# Minibinder substitutions against a bacterial Aha1-like domain

A tryptophan in a proline-rich loop is the most distinctive residue of this site, which also takes in strands and helices. The target is a bacterial Activator of Hsp90 ATPase homologue 1/2-like C-terminal domain-containing protein.

Target sequence: MTASTQHELVLVREFDAPREKIYKAWTDPDLMKQWFVPRPWGVAEATLDVRAGGSSVIVMQDPEGNQYPNRGVYLEIVKNEKIVFTDAYTSAWEPAEKPFFTGVILLEDLGNGRTKYTAKALHWRAEDKETHEKMGFHEGWGKAADQLAELLAKM

Starting minibinder, 69 residues: QHLNKAEKRIAIPILKRERRRKMARLFRKLRERYGDDKEAVSLMFFFGLVLEIAEISFTIMEYEKELRQ

Co-folded model of the target and the binder:
């Protein structure tokens, strides 16, 4: 797979948890609901067909109860190591009108129950990368990573 | 910063109006860039903007809890 590194945003964290827990938090709908969006927003439901070509639907919900579905397709799944997803297609391979990014999650075992967590947003255009960063990629994906760390400590 | 209960009661509707205005701005930006079909898919890209709105919501929730006591 060839990805354009010229248009990527990257968050890196070390978690005091094994890769298996982080992978489960990303792939189990009941766990994903607990961390994926900044509180007091939430996930009303998540349907995750975790395989290459499987669909992902995550319904985000604001504090007033309005719902916002997030739809994508998984491009690559390597258990406990790698999750790649995109909003460029539906599961029926219909092209999206205005795709925004492809997400890459990498989990590297550091030993002693610790994991290096790398989360990337890959963009086709420099303008989209710049917009994502200006609108708060680091703050938002960082807040989600903080909430993930909280969940991992309870697992 | 050091609001009493009466001041918090006055602040809540002001905060709710501010939240509505920020939400409207967020959705306008999403629609301009991504169209209606992609509105919710793009929401996570704007976590920073959502954090501003979330902070207001937490403040409202905190004030409402206090005023019920």
């Amino acid at each position: 797979m060839t990805a354009s590194t010229q248009h990527e945003l990257v968050l890196v964290r070390e978690f005091d948890a094994p890769r298996e827990k982080i992978y489960k938090a990303w792939t189990d709908p009941d766990l994903m609901k607990q961390w994926f969006v900044p509180r007091p927003w939430g996930v009303a439901e998540a349907t995750l067909d975790v395989r290459a070509g499987g669909s992902s639907v995550i319904v985000m919900q604001d504090p007033e109860g309005n719902q916002y579905p997030n739809r994508g397709v998984y491009l690559e799944i390597v258990k406990n190591e790698k999750i790649v997803f995109t909003d460029a297609y539906t599961s029926a391979w219909e092209p999206a009108e205005k795709p925004f990014f492809t997400g890459v999650i990498l989990l590297e075992d550091l030993g002693n129950g610790r994991t290096k967590y790398t989360a990337k947003a890959l963009h086709w255009r420099a303008e989209d990368k710049e917009t994502h960063e200006k609108m708060g990629f680091h703050e938002g994906w960082g807040k989600a990573a903080d909430q993930l760390a909280e969940l991992l400590a309870k697992m | 910063q050091h609001l009493n209960k009466a001041e918090k009661r006055i602040a809540i509707p002001i905060l709710k109006r501010e939240r509505r205005r920020k939400m409207a701005r967020l959705f306008r930006k999403l629609r301009e860039r991504y169209g209606d079909d992609k509105e919710a898919v793009s929401l996570m890209f704007f976590f920073g903007l959502v954090l501003e709105i979330a902070e207001i919501s937490f403040t409202i929730m905190e004030y409402e809890k206090e005023l019920r006591q």

All structures and binding changes here are computational predictions, not laboratory measurements. Each mutant is made from, and compared with, the best design so far, called the parent.

## A54Y

Binder Ala54 sits in helix 2, with unknown contacts because the starting design cannot be placed reliably on the target. Tyrosine is expected to make little difference. It lies against target Pro38 and Trp41 without evident benefit, and alanine stays.

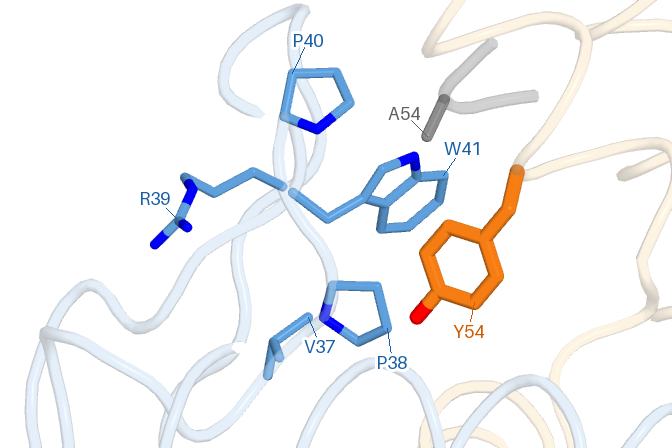
A54Y with target Pro38 and Trp41; the old side chain is gray, the new one orange and target residues blue. Dashes in these pictures mark polar contacts in a single prediction; the text goes by what most predictions agree on, which may be fewer bonds.

## Y34M

Binder Tyr34, in helix 1, likewise has no assignable partners. Methionine is predicted to destabilize the complex and is dropped. The mutant's placement is also uncertain, so contacts offer no explanation.

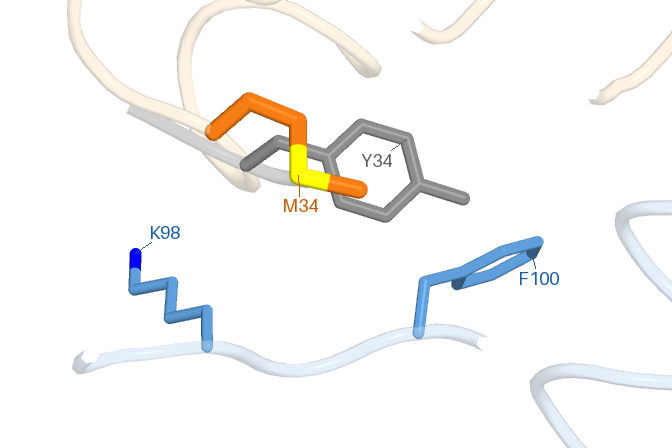
Y34M with target Lys98 and Phe100.

## G48Y

This substitution puts an aromatic ring on binder Gly48, in helix 2, whose contacts are undefined. It is expected to hurt, so glycine remains. The position may have little room, but there is no dependable binding geometry to show that.

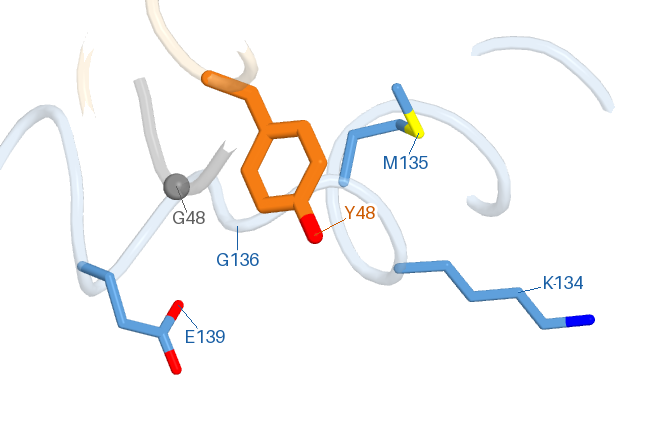
G48Y with target Met135, Gly136 and Glu139.

## A54E

Binder Ala54, still without defined partners, becomes glutamate. Predicted stability is about the same. The carboxylate forms a salt bridge with target Lys143, perhaps only repaying the cost of shedding water, and the parent is retained.

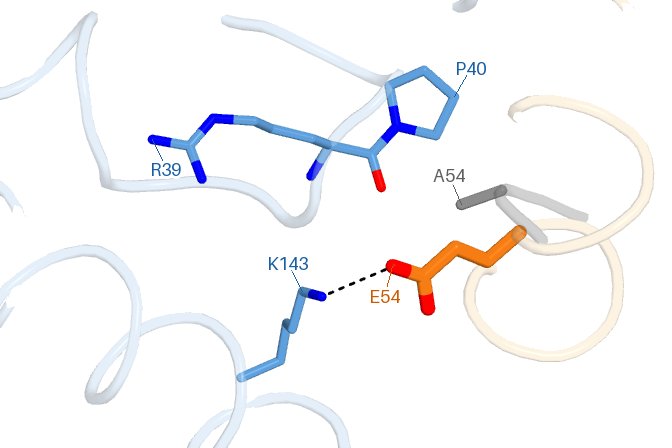
A54E with target Arg39, Pro40 and Lys143.

## F47P

Proline replaces binder Phe47, whose contacts are unknown, at the start of helix 2. The substitution is predicted to stabilize the complex greatly, and this mutant becomes the parent.

Pro47 nestles against target His132, Met135, Gly136 and Trp141. Its compact ring probably fits where a phenyl group cannot. Proline also suits a helix's first turn, where its missing amide hydrogen costs little.

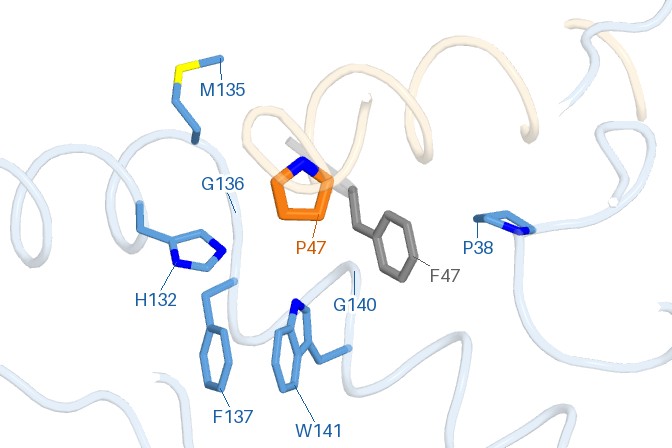
F47P with target His132, Met135, Gly136 and Trp141.

## A40H

Ala40, in the loop between the binder's helices, only grazes target Pro69 and Arg71. Histidine is expected to help and is carried forward. It rests against target Arg71 and Thr90, suggesting that the larger side chain covers surface a methyl group can hardly reach.

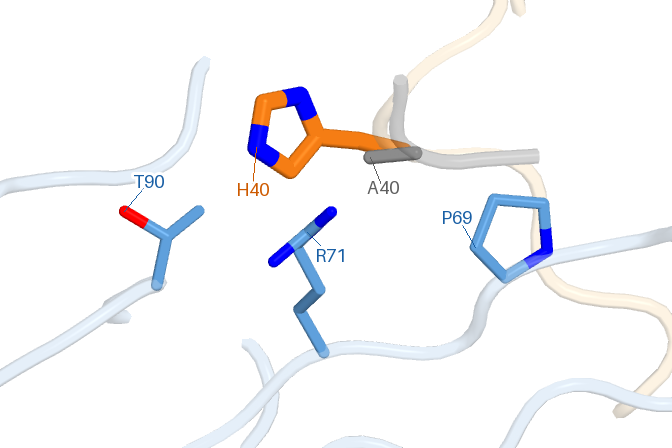
A40H with target Pro69, Arg71 and Thr90.

## F45P

Phe45, in the binder's loop, contacts target Phe100 and Thr131. A proline here is predicted to stabilize the complex and joins the parent.

Pro45 keeps only the Phe100 contact. Binder His40 also loses its packing, and binder Val41 its backbone hydrogen bond to target Pro69. These losses do not explain the gain; proline may instead stiffen the loop in a useful shape.

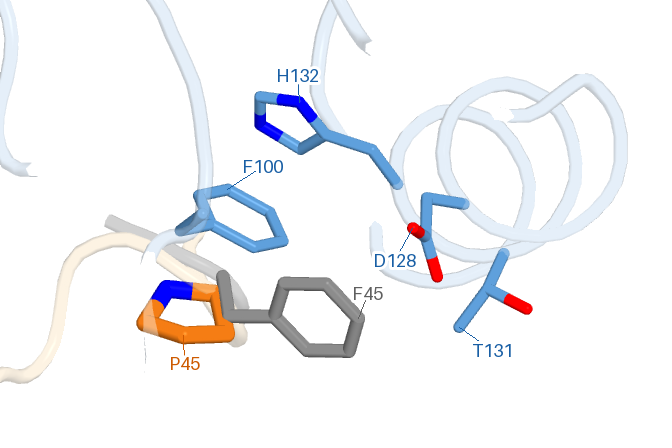
F45P with target Phe100 and Thr131.

## F27M, K29L and F46Y

In binder helix 1, Phe27 lies against target Tyr68 and Lys29 against target Met135, which Phe46 of the binder's loop also touches. Together the substitutions are expected to help, and all three are kept.

Met27 and Tyr46 retain the old partners, while Leu29 only brushes Met135. Binder Arg33 trades a hydrogen bond to the target's Pro99 backbone for a salt bridge with Asp128, and binder Tyr34 leaves target Lys98. Binder His40 now contacts target Asn70 and hydrogen-bonds to the Arg71 backbone. The new polar contacts may contribute, but no single substitution can take the credit.

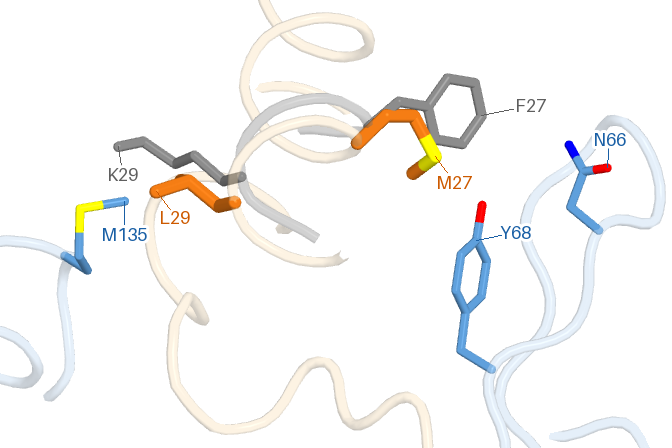
F27M and K29L with target Tyr68 and Met135.

## R33E, E39F and P45F

Arg33, in binder helix 1, pairs with target Asp128 and hydrogen-bonds to the Lys98 backbone. In the binder's loop, Glu39 holds target Arg71 by a salt bridge and a backbone hydrogen bond, and Pro45 meets target Phe100. Replacing all three is predicted to destabilize the complex severely, so the parent stands.

Both salt bridges vanish. Glu33 has a backbone hydrogen bond to Lys98, Phe39 scarcely reaches Arg71, and Phe45 still meets Phe100. Binder His40 and Ser42 lose their packing against target Asn70. Lost charge pairing and a looser loop are plausible causes that cannot be separated here.

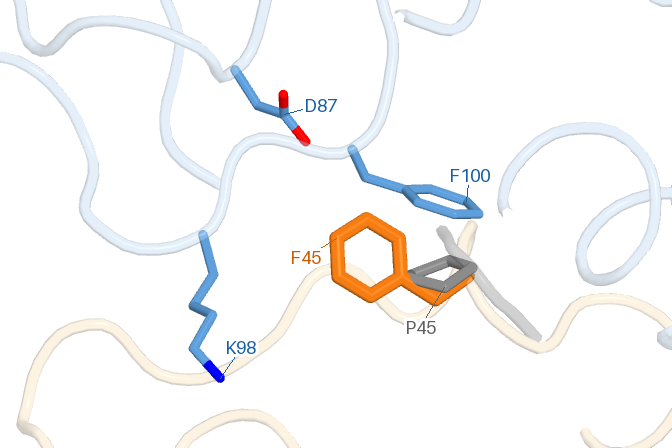
P45F with target Asp87, Lys98 and Phe100.

## V41N

Val41, in the binder's loop, leans on target Pro69, and their backbones share a hydrogen bond. Asparagine is expected to be roughly neutral and is not adopted. It only skims target Tyr68 and Pro69, and binder His40 loses its hold, but new contacts, including binder Met44 with target Asn70, may compensate.

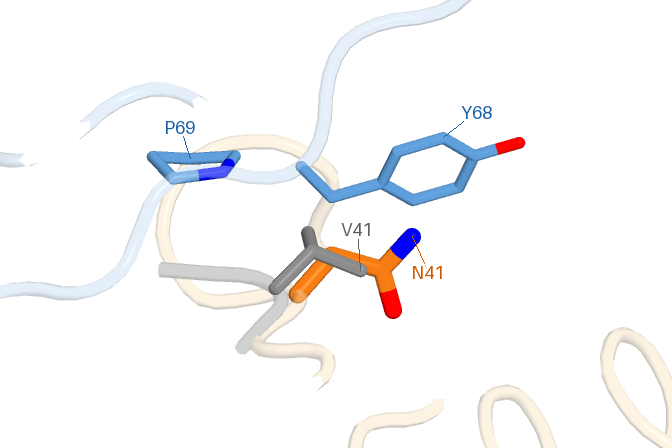
V41N with target Tyr68 and Pro69.

## F58Y

Phe58, in binder helix 2, makes glancing contact with target Pro40. Adding a hydroxyl leaves predicted binding much the same, and phenylalanine stays. Tyr58 only skirts target Arg39 and Pro40, consistent with a peripheral position.

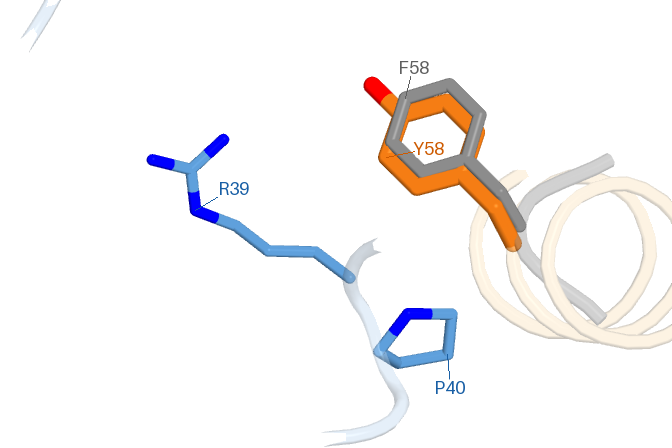
F58Y with target Arg39 and Pro40.

## V41T, S42N and P45M

Along the binder's loop, Val41 pairs with the target's Pro69 backbone, Ser42 hydrogen-bonds to target Asn70, and Pro45 touches target Phe100. The combination is expected to hurt and is set aside.

Thr41 hydrogen-bonds to the Pro69 backbone, Asn42 switches to target Asp87, and Met45 keeps Phe100. Binder His40 loses contacts with Asn70 and the Arg71 backbone, and binder Met44 leaves target Met60. The loop probably seats less well, though the responsible substitution is unclear.

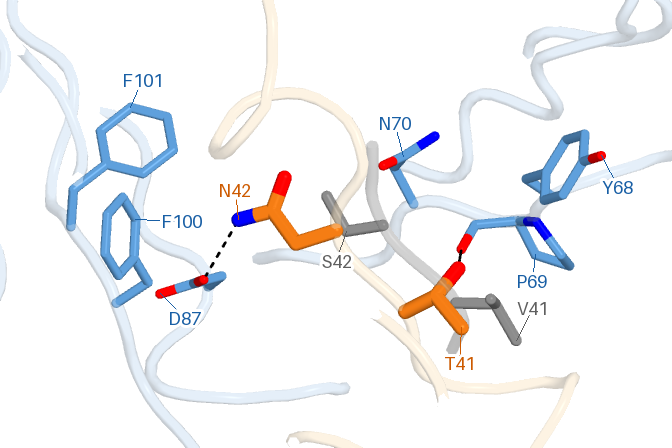
V41T and S42N with target Pro69, Asn70 and Asp87.

## M61Q

Met61, late in binder helix 2, rests on target Pro40. No appreciable change is predicted for glutamine, and methionine remains. Gln61 makes the same contact, so a side chain of similar length apparently suffices.

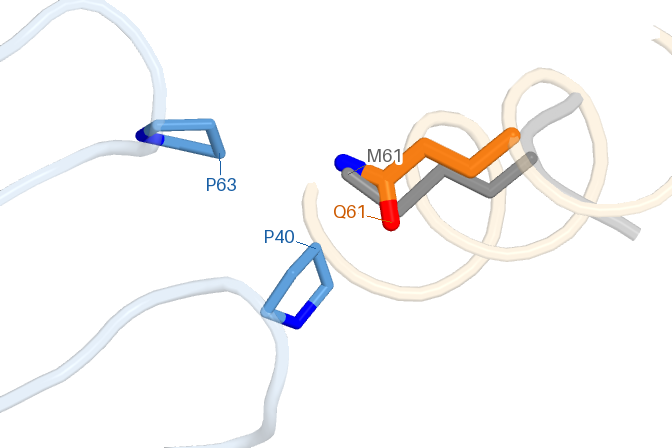
M61Q with target Pro40 and Pro63.

## F58D

Binder Phe58, at the fringe of target Pro40, becomes a small acid. The expected effect is negligible, and the parent is unchanged. Asp58 grazes target Arg39 and Pro40, while binder Ala54 loses contact with target Trp41. The phenyl ring seems dispensable.

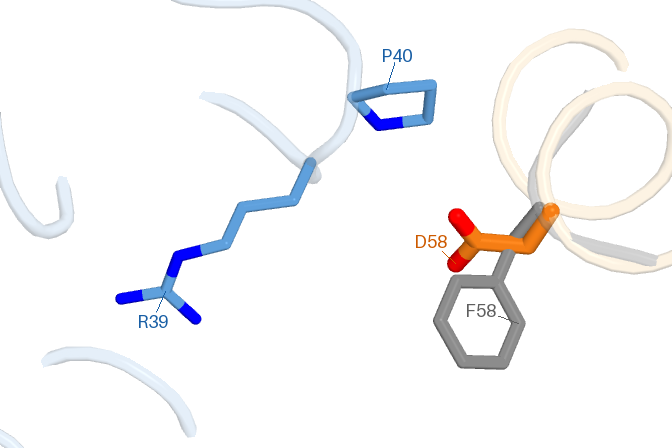
F58D with target Arg39 and Pro40.

## G48N

In this parent, binder Gly48 and target Met135 share a backbone hydrogen bond. Asparagine is predicted to destabilize the complex and is not kept.

Asn48 preserves that bond and adds packing against Met135, but binder His40 and Ser42 lose contacts around target Asn70. Since tyrosine also fares worse, a side chain here may disturb the close approach of the backbones.

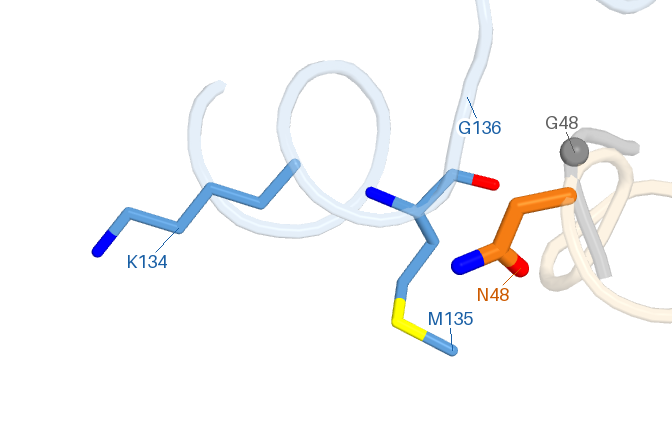
G48N with target Lys134, Met135 and Gly136.

## E39Q

Glutamine removes the charge from binder Glu39, the salt-bridge partner of target Arg71. Predicted stability hardly moves, and glutamate stays. Gln39 keeps the backbone hydrogen bond and replaces the salt bridge with a hydrogen bond, suggesting that a neutral polar partner is enough.

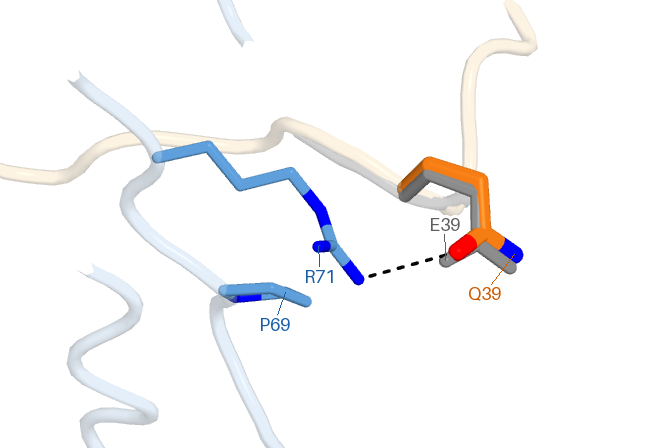
E39Q with target Pro69 and Arg71.

## A54L

Binder Ala54 now sits against target Pro38 and Trp41. Leucine is expected to hurt badly, and the binder can no longer be placed reliably. Crowding is possible, although the larger tyrosine and glutamate are neutral in the starting design, which may have no settled fit to disrupt.

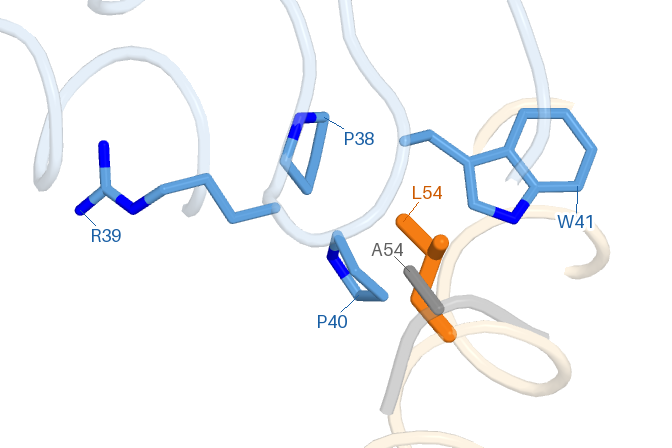
A54L with target Pro38 and Trp41.

## The final design: F27M, K29L, A40H, F45P, F46Y and F47P

The best design carries these six substitutions. Its interface is confidently modelled, and its complex is predicted to be far more stable than the starting one.

Final sequence: QHLNKAEKRIAIPILKRERRRKMARLMRLLRERYGDDKEHVSLMPYPGLVLEIAEISFTIMEYEKELRQ

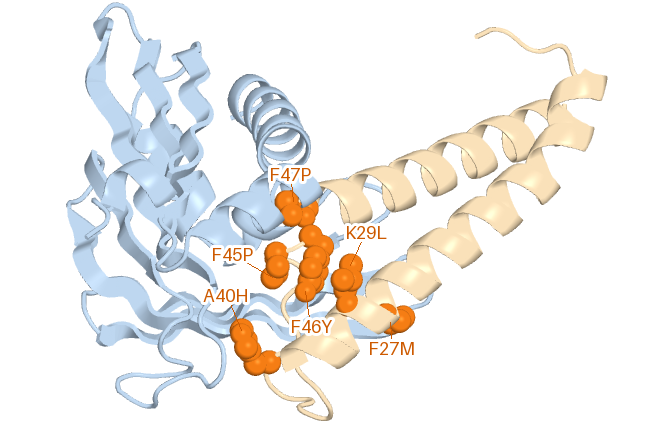
The final complex, with the target pale blue, the binder pale orange and side chains that differ from the start as orange spheres.

## What this target wants from a binder

The predictions favor compact residues where binder helix 2 begins: proline at 47 against target His132, Gly136 and Trp141, and glycine at 48 against the Met135 backbone. In the preceding loop they favor proline at 45, beside target Phe100, and histidine at 40, along target Asn70 and Arg71. Either glutamate or glutamine at 39 serves Arg71.

Hydrophobic side chains supply much of the remaining modelled interface, though most are not varied individually. Binder Met23, Leu43, Val50, Ile53 and Ala54 surround target Trp41. Binder Met27 and Leu30 cover target Tyr68, and binder Met44 reaches target Phe36, Met60, Phe101 and Trp141. Binder positions 58 and 61 tolerate polar replacements.

The predictions argue against phenylalanine at 47, larger residues at 48, leucine at 54 and, in the starting design, methionine at 34. They also disfavor combinations that remove binder Pro45 while disturbing polar contacts at 33 and 39, or at 41 and 42.